The target is ribosome hibernation promotion factor, from a bioreactor metagenome.

Target sequence: MPEEKEFDIIRKKHFAIKPMMPEEAILQMNLLDHTFFVFRDSESNALSIVYQRKNGGYGLIETDDVQ

Starting minibinder sequence: GKKKLVKKFHRTMKSVFNKVDEGGDDEDDFKLSKKNKRRLRRFGRKLLRYVKKLAKNASEKELKQAIEIFLVLYLNYLMSLVAQDNQ

Backbone model:
């Protein structure tokens, strides 16, 4: 079970979830050389995932976590 | 309230799991092996227990922030398992 100390560290370090457009998320994914990237969509306000499709292009998964 | 936030957190994890497990509407065939489905469910239960414990002592604002972090962790783990199973 996570300790209070671990929770504090997570809180202090976690600024990766800023709102951005899917196009920016794709650029971040490519810059990091990842095949997927989790972000907050600035238009829908939904926590979302962009990913690289096997046959080219990109996909978007929207969760129902909307702010 | 905090009770609603915890309930929504649980529902969101289940909803995303179902989307990936069933494959998308008209797109990629996301599949998780039986083993990795079990690993993901176990991880989700662990996160839910932690969130419930935080709800006892944390403010609503603090709980909201923690839930976002935990959802991000859950989503990253889910996608890493998908990548593993689709290699």
């Amino acid at each position: 079970m996570p300790e209070e100390k671990e929770f504090d560290i997570i809180r202090k370090k976690h600024f990766a979830i800023k709102p951005m457009m899917p196009e920016e998320a794709i650029l971040q994914m490519n810059l990091l050389d990842h095949t997927f990237f989790v972000f907050r969509d600035s238009e829908s306000n939904a926590l979302s995932i962009v990913y690289q499709r096997k046959n080219g292009g990109y996909g978007l998964i929207e969760t129902d976590d909307v702010q | 309230g905090k009770k609603k936030l915890v309930k929504k957190f649980h529902r969101t994890m289940k909803s995303v799991f179902n989307k990936v497990d069933e494959g998308g509407d008209d797109e990629d065939d996301f599949k998780l092996s039986k083993k990795n489905k079990r690993r993901l469910r176990r991880f989700g239960r662990k996160l839910l227990r932690y969130v419930k414990k935080l709800a006892k002592n944390a403010s609503e604002k603090e709980l909201k922030q923690a839930i976002e972090i935990f959802l991000v962790l859950y989503l990253n783990y889910l996608m890493s398992l998908v990548a593993q199973d689709n290699q």

All structures and binding effects described here are computed by a model rather than measured.

Round 1. Hypothetically, would I69H make this binder worse or better at binding the target?

Prediction: Worse. Ile69, on the binder's third helix, rests against target Ile10 and His14. With histidine there, the model cannot place the binder reliably. A polar ring may be a poor substitute for a hydrocarbon side chain against this target helix. The starting design remains the reference, the best design so far, on which each round builds.

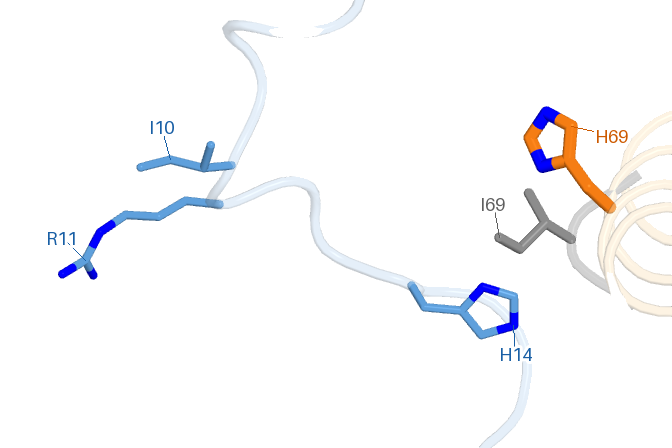
I69H near target Ile10, Arg11 and His14, with the old side chain in gray, the new one in orange and target residues in blue. Only one of the repeated predictions is pictured each time, with dashes for its possible hydrogen bonds; a bond that most other predictions lack is treated as absent in the text.

Round 2. Is E68K+I69T harmful or helpful to the complex?

Prediction: Very harmful. In the reference, binder Glu68 lies against target Ile17 and forms a salt bridge with target Arg40. Lysine reverses that charge, while threonine at position 69 offers less hydrophobic surface to target Ile10 and His14. Either could contribute, but they arrive together and the variant's binding geometry is uncertain.

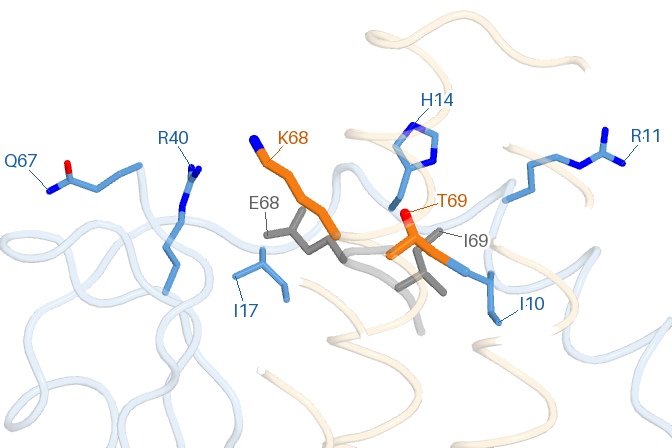
E68K+I69T with target Ile10, His14, Ile17 and Arg40.

Round 3. What, in brief, is the binding consequence of L75V?

Prediction: A steep decline. Leu75, on binder helix 3, sits among target Val38, Leu47, Ile49 and Thr63, a largely hydrophobic patch. No dependable complex emerges with valine. The shorter side chain probably fails to fill the space, and its branching next to the backbone also suits a helix less well.

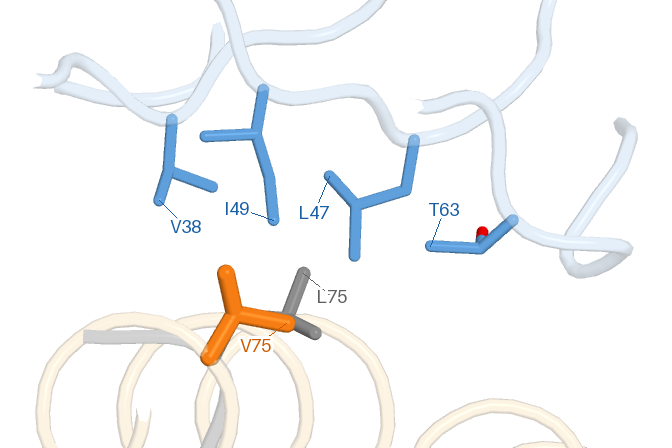
L75V overlaid on the earlier design's pose, with target Val38, Leu47, Ile49 and Thr63.

Round 4. How does binding shift, if at all, with S15D+V72M?

Prediction: It shifts sharply downward. Ser15, on binder helix 1, only grazes target Asp64, whereas binder Val72 nestles against target Ile17, Val38 and Leu47. Aspartate might repel the nearby acid, and methionine might fit the hydrophobic patch differently. With no settled structure for the variant, neither idea can be checked.

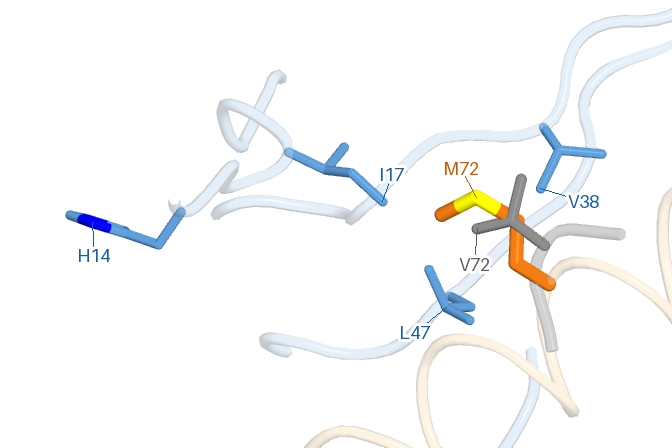
V72M with target His14, Ile17, Val38 and Leu47.

Round 5. Would T12A make binding worse or better?

Prediction: Worse. Thr12, on binder helix 1, makes a hydrogen bond to target Asp64. Alanine has no hydroxyl to offer, and the binder's placement becomes uncertain. The cost could come from losing that bond or simply from having less side chain against the target loop.

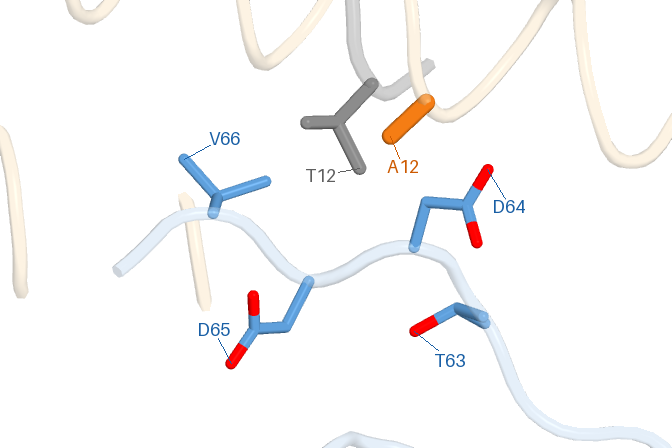
T12A with target Thr63, Asp64, Asp65 and Val66.

Round 6. Does K53R+E68F harm or help the complex?

Prediction: It harms it. Lys53, on binder helix 2, has only glancing contact with target Met1, and arginine keeps its charge. Phenylalanine at binder position 68 cannot form the salt bridge to target Arg40. That loss seems the likelier cause, although the substitutions are not separated and the model finds no reliable arrangement.

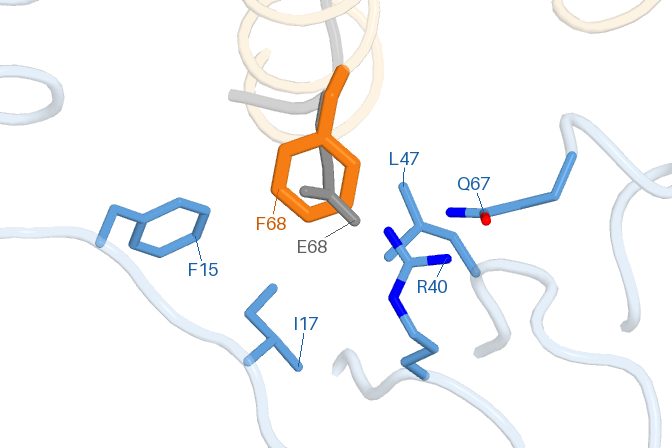
E68F with target Phe15, Ile17, Arg40 and Leu47.

Round 7. In brief, what does A83M mean for binding?

Prediction: Improvement. Ala83, near the end of binder helix 3, makes no lasting contact with the target. Methionine reaches target Thr35 and Phe36, and the binder settles into a shifted position. Its long, flexible side chain appears to extend the hydrophobic interface to a surface alanine cannot reach. A83M is carried forward in the new reference.

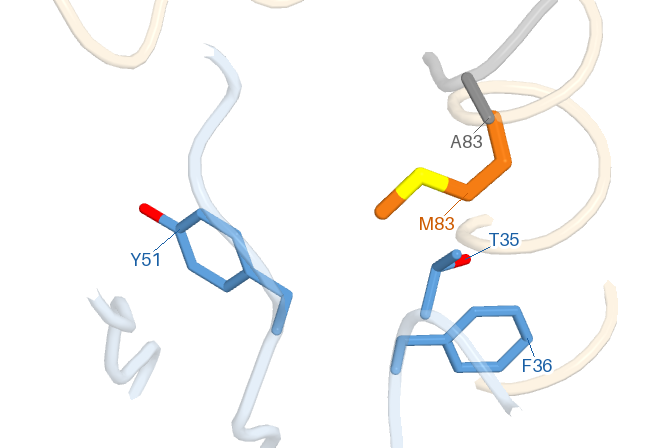
A83M with target Thr35, Phe36 and Tyr51.

Round 8. Can you tell how binding shifts, if at all, with L71I+V72L?

Prediction: It shifts far downward. Binder Leu71 leans on target Leu47 and Asp65, while binder Val72 meets target Ile17, Val38 and Leu47. Both replacements are hydrophobic, yet the variant cannot be placed with confidence. This suggests that shape matters as well as hydrophobicity, though the blame cannot be divided between the two.

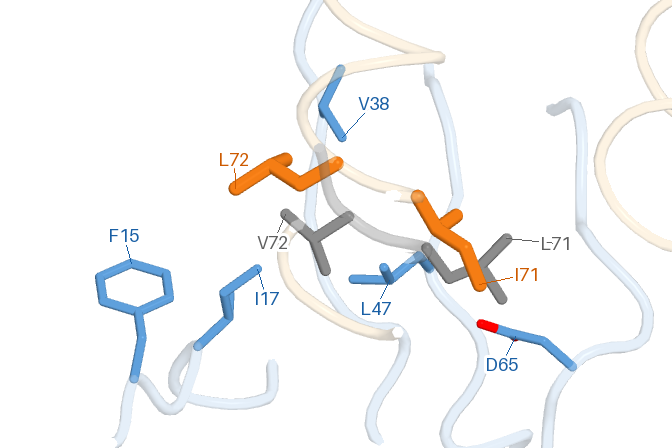
L71I+V72L with target Ile17, Val38, Leu47 and Asp65.

Round 9. Would V16N+L75G leave the binder worse or better at binding?

Prediction: Far worse. Binder Val16 and Leu75 both touch target Thr63, and the leucine also covers target Val38, Leu47 and Ile49. Asparagine makes position 16 polar, while glycine removes the side chain at 75 and tends to loosen helices. No clear binding mode remains. The result agrees with L75V, although V16N may add to it.

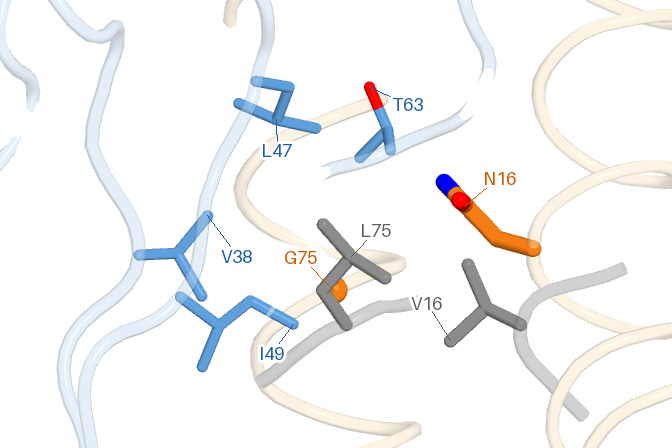
V16N+L75G with target Val38, Leu47, Ile49 and Thr63.

Round 10. Is V16A+V72F harmful or helpful to the complex?

Prediction: Neither; roughly neutral. Binder Ala16 only brushes target Thr63, and binder Phe72 keeps target Ile17 and Val38 but gives up Leu47. As the binder repositions, its Thr12 loses the hydrogen bond to target Asp64, and its Leu71 leaves target Asp65. In exchange, binder Lys8 hydrogen-bonds to the backbone of target Asp65, and binder Lys8 and Thr12 meet target Val66. Gains and losses plausibly cancel, and the reference stays unchanged.

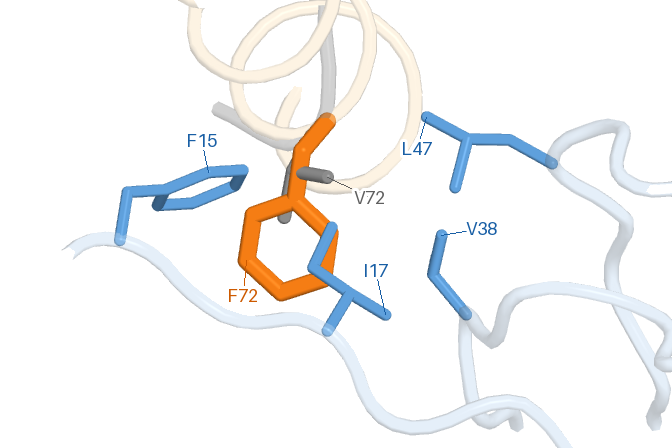
V72F with target Phe15, Ile17, Val38 and Leu47.

Round 11. How would you sum up the binding consequence of D28E+E68H?

Prediction: A large decline. Asp28, in a binder loop, lies against target Tyr51, hydrogen-bonds to it and pairs with target Arg53; the longer glutamate holds none of these contacts. Binder His68 only skims target Arg40 and nearby residues, losing the salt bridge and the contact with target Ile17. Binder Val72 also leaves target Val38. New contacts, a salt bridge from binder Asp29 to target Arg53 and binder Phe70 against target Phe7, apparently cannot compensate.

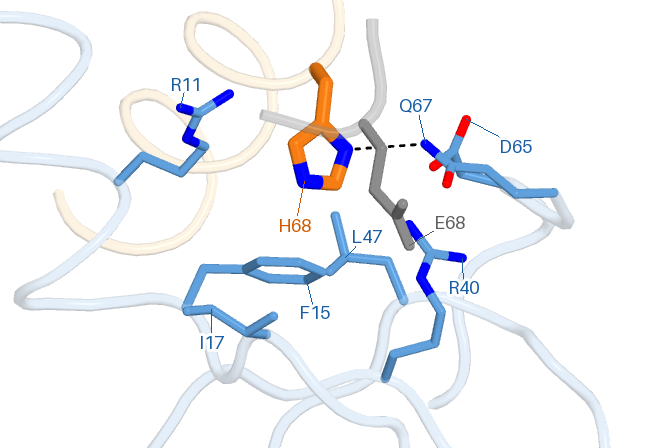
E68H with target Phe15, Ile17, Arg40, Leu47, Asp65 and Gln67.

Round 12. Which way does binding move, if at all, with K8Y+L71A?

Prediction: Steeply downward. Binder Lys8 makes only faint contact with target Asp64, Asp65 and Val66, and tyrosine removes a positive charge near that acidic loop. Alanine at binder position 71 drops most of the side chain that meets target Leu47 and Asp65. Either loss may matter, but the modelled complex is too uncertain to say.

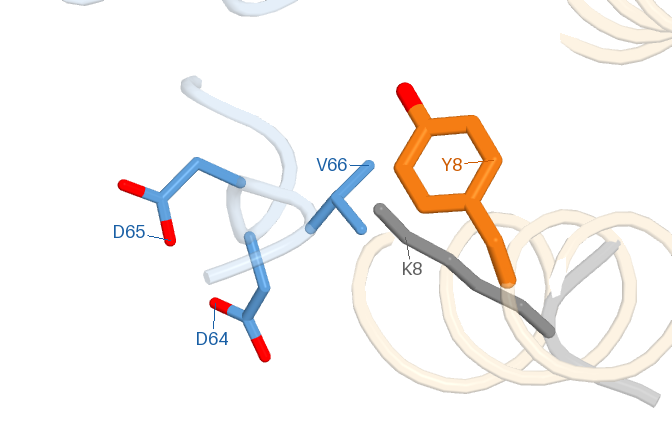
K8Y with target Asp64, Asp65 and Val66.

Round 13. Hypothetically, would F30L+Y77K make binding worse or better?

Prediction: Better. Leucine at binder loop position 30 sits against target Tyr51 and Ile61, just as phenylalanine does, and position 77 has no stable target contact before or after. Elsewhere, binder Met83 gains target Tyr51, and binder Ile69 renews its contact with target Ile10. The binder may be seated more snugly, but neither substitution can be credited alone. Both enter the reference.

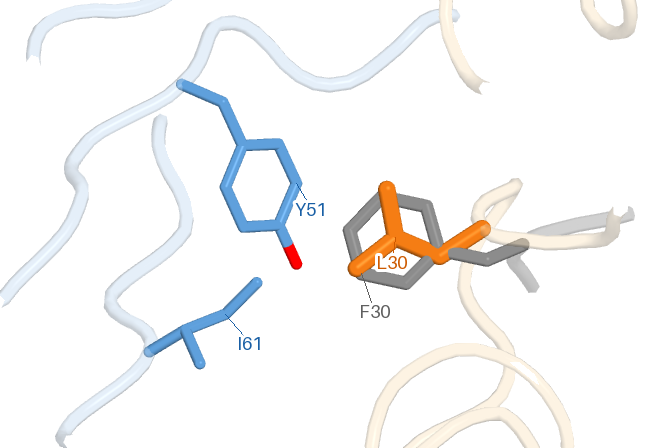
F30L with target Tyr51 and Ile61, the earlier binder overlaid on the variant's pose.

Round 14. Is S80I harmful or helpful to the complex with the target?

Prediction: Harmful. Ser80, on binder helix 3, touches target Phe36, and so does isoleucine. A hydrophobic side chain beside an aromatic ring looks reasonable, but it picks up no new partner, and the contacts do not explain the decline.

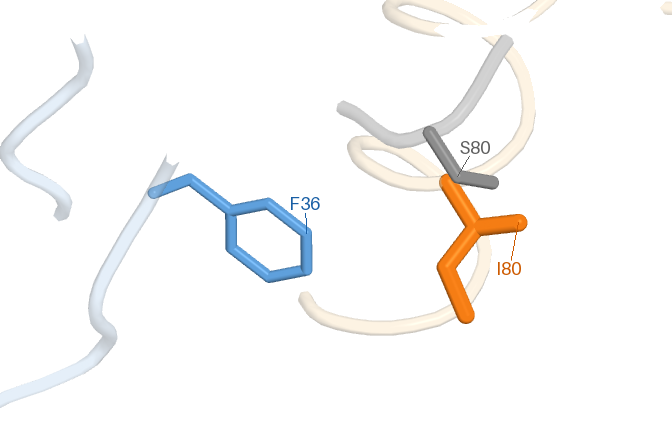
S80I with target Phe36.

Round 15. What, in short, is the effect of T12V on binding?

Prediction: Essentially none. In the current reference, binder Thr12 only brushes target Thr63, Asp64 and Asp65. The similarly sized valine lies more firmly against the two aspartates. Binder Asp29 gains contact with target Arg53, while binder Val16 loses target Thr63. The threonine hydroxyl seems dispensable at this stage, but the substitution is not kept.

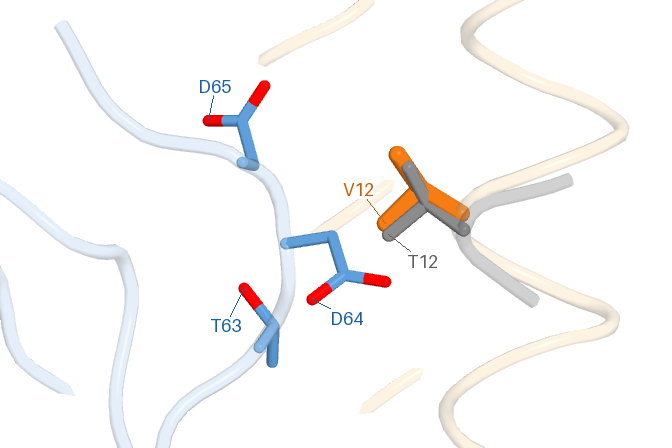
T12V with target Thr63, Asp64 and Asp65.

Round 16. How, if at all, does binding shift with L30F+M83E?

Prediction: It shifts strongly downward. L30F restores the original ring where the binder meets target Tyr51 and Ile61. M83E puts a charge where methionine lies against target Thr35, Phe36 and Tyr51, and the variant has no trustworthy placement. Burying a carboxylate beside aromatic rings is probably costly, though the reversal at binder position 30 may contribute.

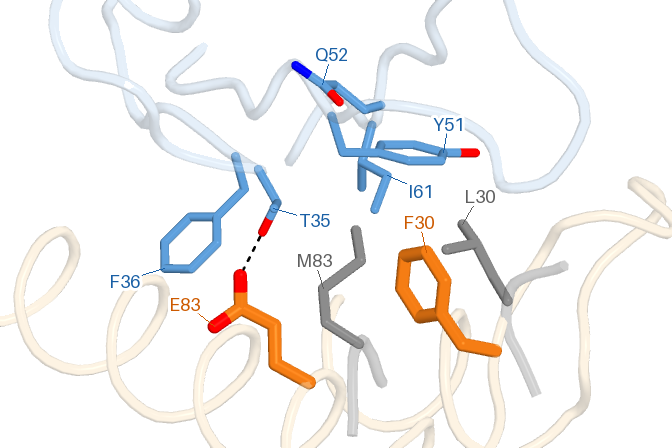
L30F+M83E with target Thr35, Phe36, Tyr51 and Ile61.

Round 17. Would T12N+D28E make this a worse or a better binder?

Prediction: Neither better nor worse. Binder Asn12 turns a light touch into closer contact with target Asp65, binder Glu28 loses the aspartate's contact with target Tyr51, and binder Lys19 gains a salt bridge to target Asp64. The reference is retained. Tolerance of D28E here hints that E68H drives the decline in round 11, although the surrounding sequence differs.

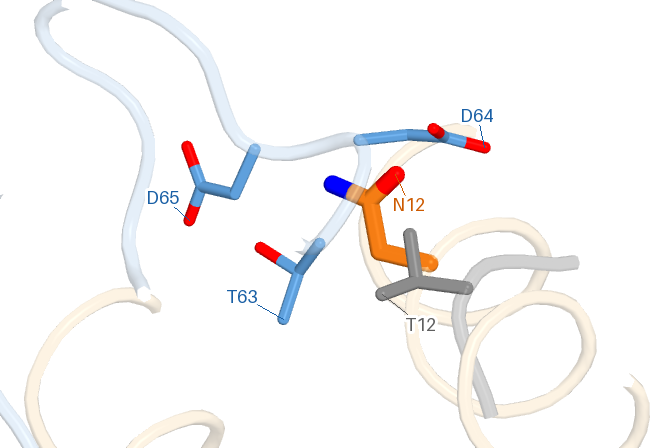
T12N with target Thr63, Asp64 and Asp65.

Round 18. Does K64E+L73E harm or help the complex?

Prediction: It helps. Neither Lys64 nor Leu73, both on binder helix 3, holds a steady target contact. Binder Glu64 likewise makes none, but binder Glu73 forms a salt bridge with target Lys13, and binder Asp29 comes against target Arg53. The new charge pair is the most direct explanation, although L73E is not tested alone. Both substitutions join the reference.

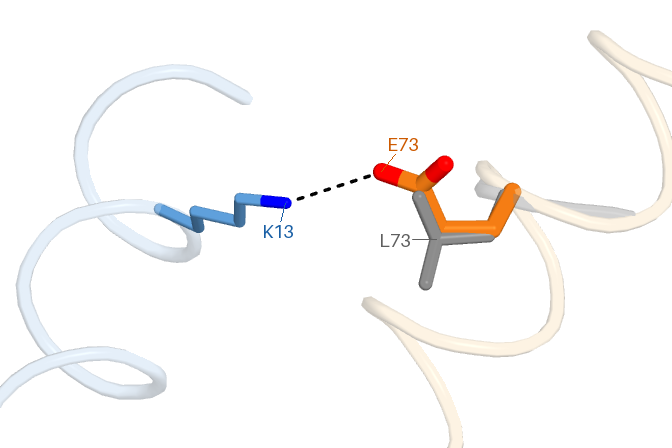
L73E with target Lys13.

Round 19. Briefly, what is the binding consequence of E27D+L71I?

Prediction: Decline. In the binder loop, Asp27 forms a salt bridge with target Arg53, whereas Glu27 has no steady partner. Binder Ile71 keeps the leucine's contacts with target Leu47 and Asp65, but binder Leu75 loses touch with target Leu47. Disturbed hydrophobic packing may outweigh the added charge pair, which would fit round 8, where L71I also appears. Neither substitution is kept.

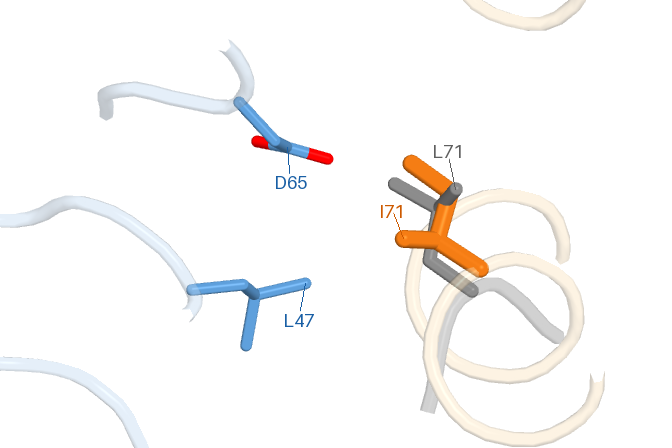
L71I with target Leu47 and Asp65.

The best design overall is the reference from round 18, carrying F30L+K64E+L73E+Y77K+A83M. It is predicted to bind far better than the starting design, and its interface is modelled with confidence.

Final sequence: GKKKLVKKFHRTMKSVFNKVDEGGDDEDDLKLSKKNKRRLRRFGRKLLRYVKKLAKNASEKELEQAIEIFLVEYLNKLMSLVMQDNQ

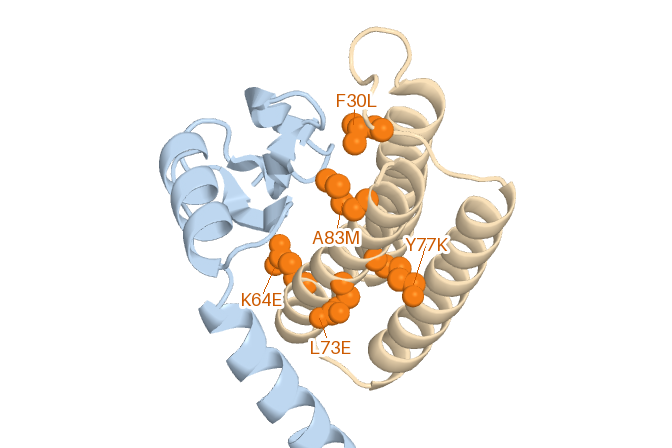
The whole final complex, with the target in pale blue, the binder in pale orange and side chains that differ from the start as orange spheres.

The predictions favor a hydrophobic stripe along binder helix 3. Its Leu71, Val72 and Leu75 cover the target patch around Val38, Leu47 and Ile49, and its Met79 and Met83 continue onto target Phe36 and Tyr51. Single substitutions support leucine over valine at binder position 75, methionine over alanine at 83, and isoleucine over histidine at 69, which faces target Ile10, Lys13 and His14.

Around this stripe, the predictions favor acidic binder residues opposite basic ones: Glu68 with target Arg40, Glu73 with target Lys13, and Asp29 with target Arg53. Binder Leu30 supplies a hydrophobic contact to target Tyr51 and Ile61. On binder helix 1, Val16 meets target Thr63, and Lys19 hydrogen-bonds to the backbone of target Glu62.

The predictions argue against shortening binder Leu75 or placing isoleucine at binder position 80. Every variant that replaces binder Glu68 or Leu71, or puts a charge at 83, is also predicted to bind less well, though each carries a second substitution. There is more freedom at binder position 12, where alanine fares poorly but valine, or asparagine alongside D28E, is tolerated in a later design. Binder position 72 accepts phenylalanine in one pairing, yet the pairs containing methionine or leucine there fare far worse, so valine remains the best-supported choice.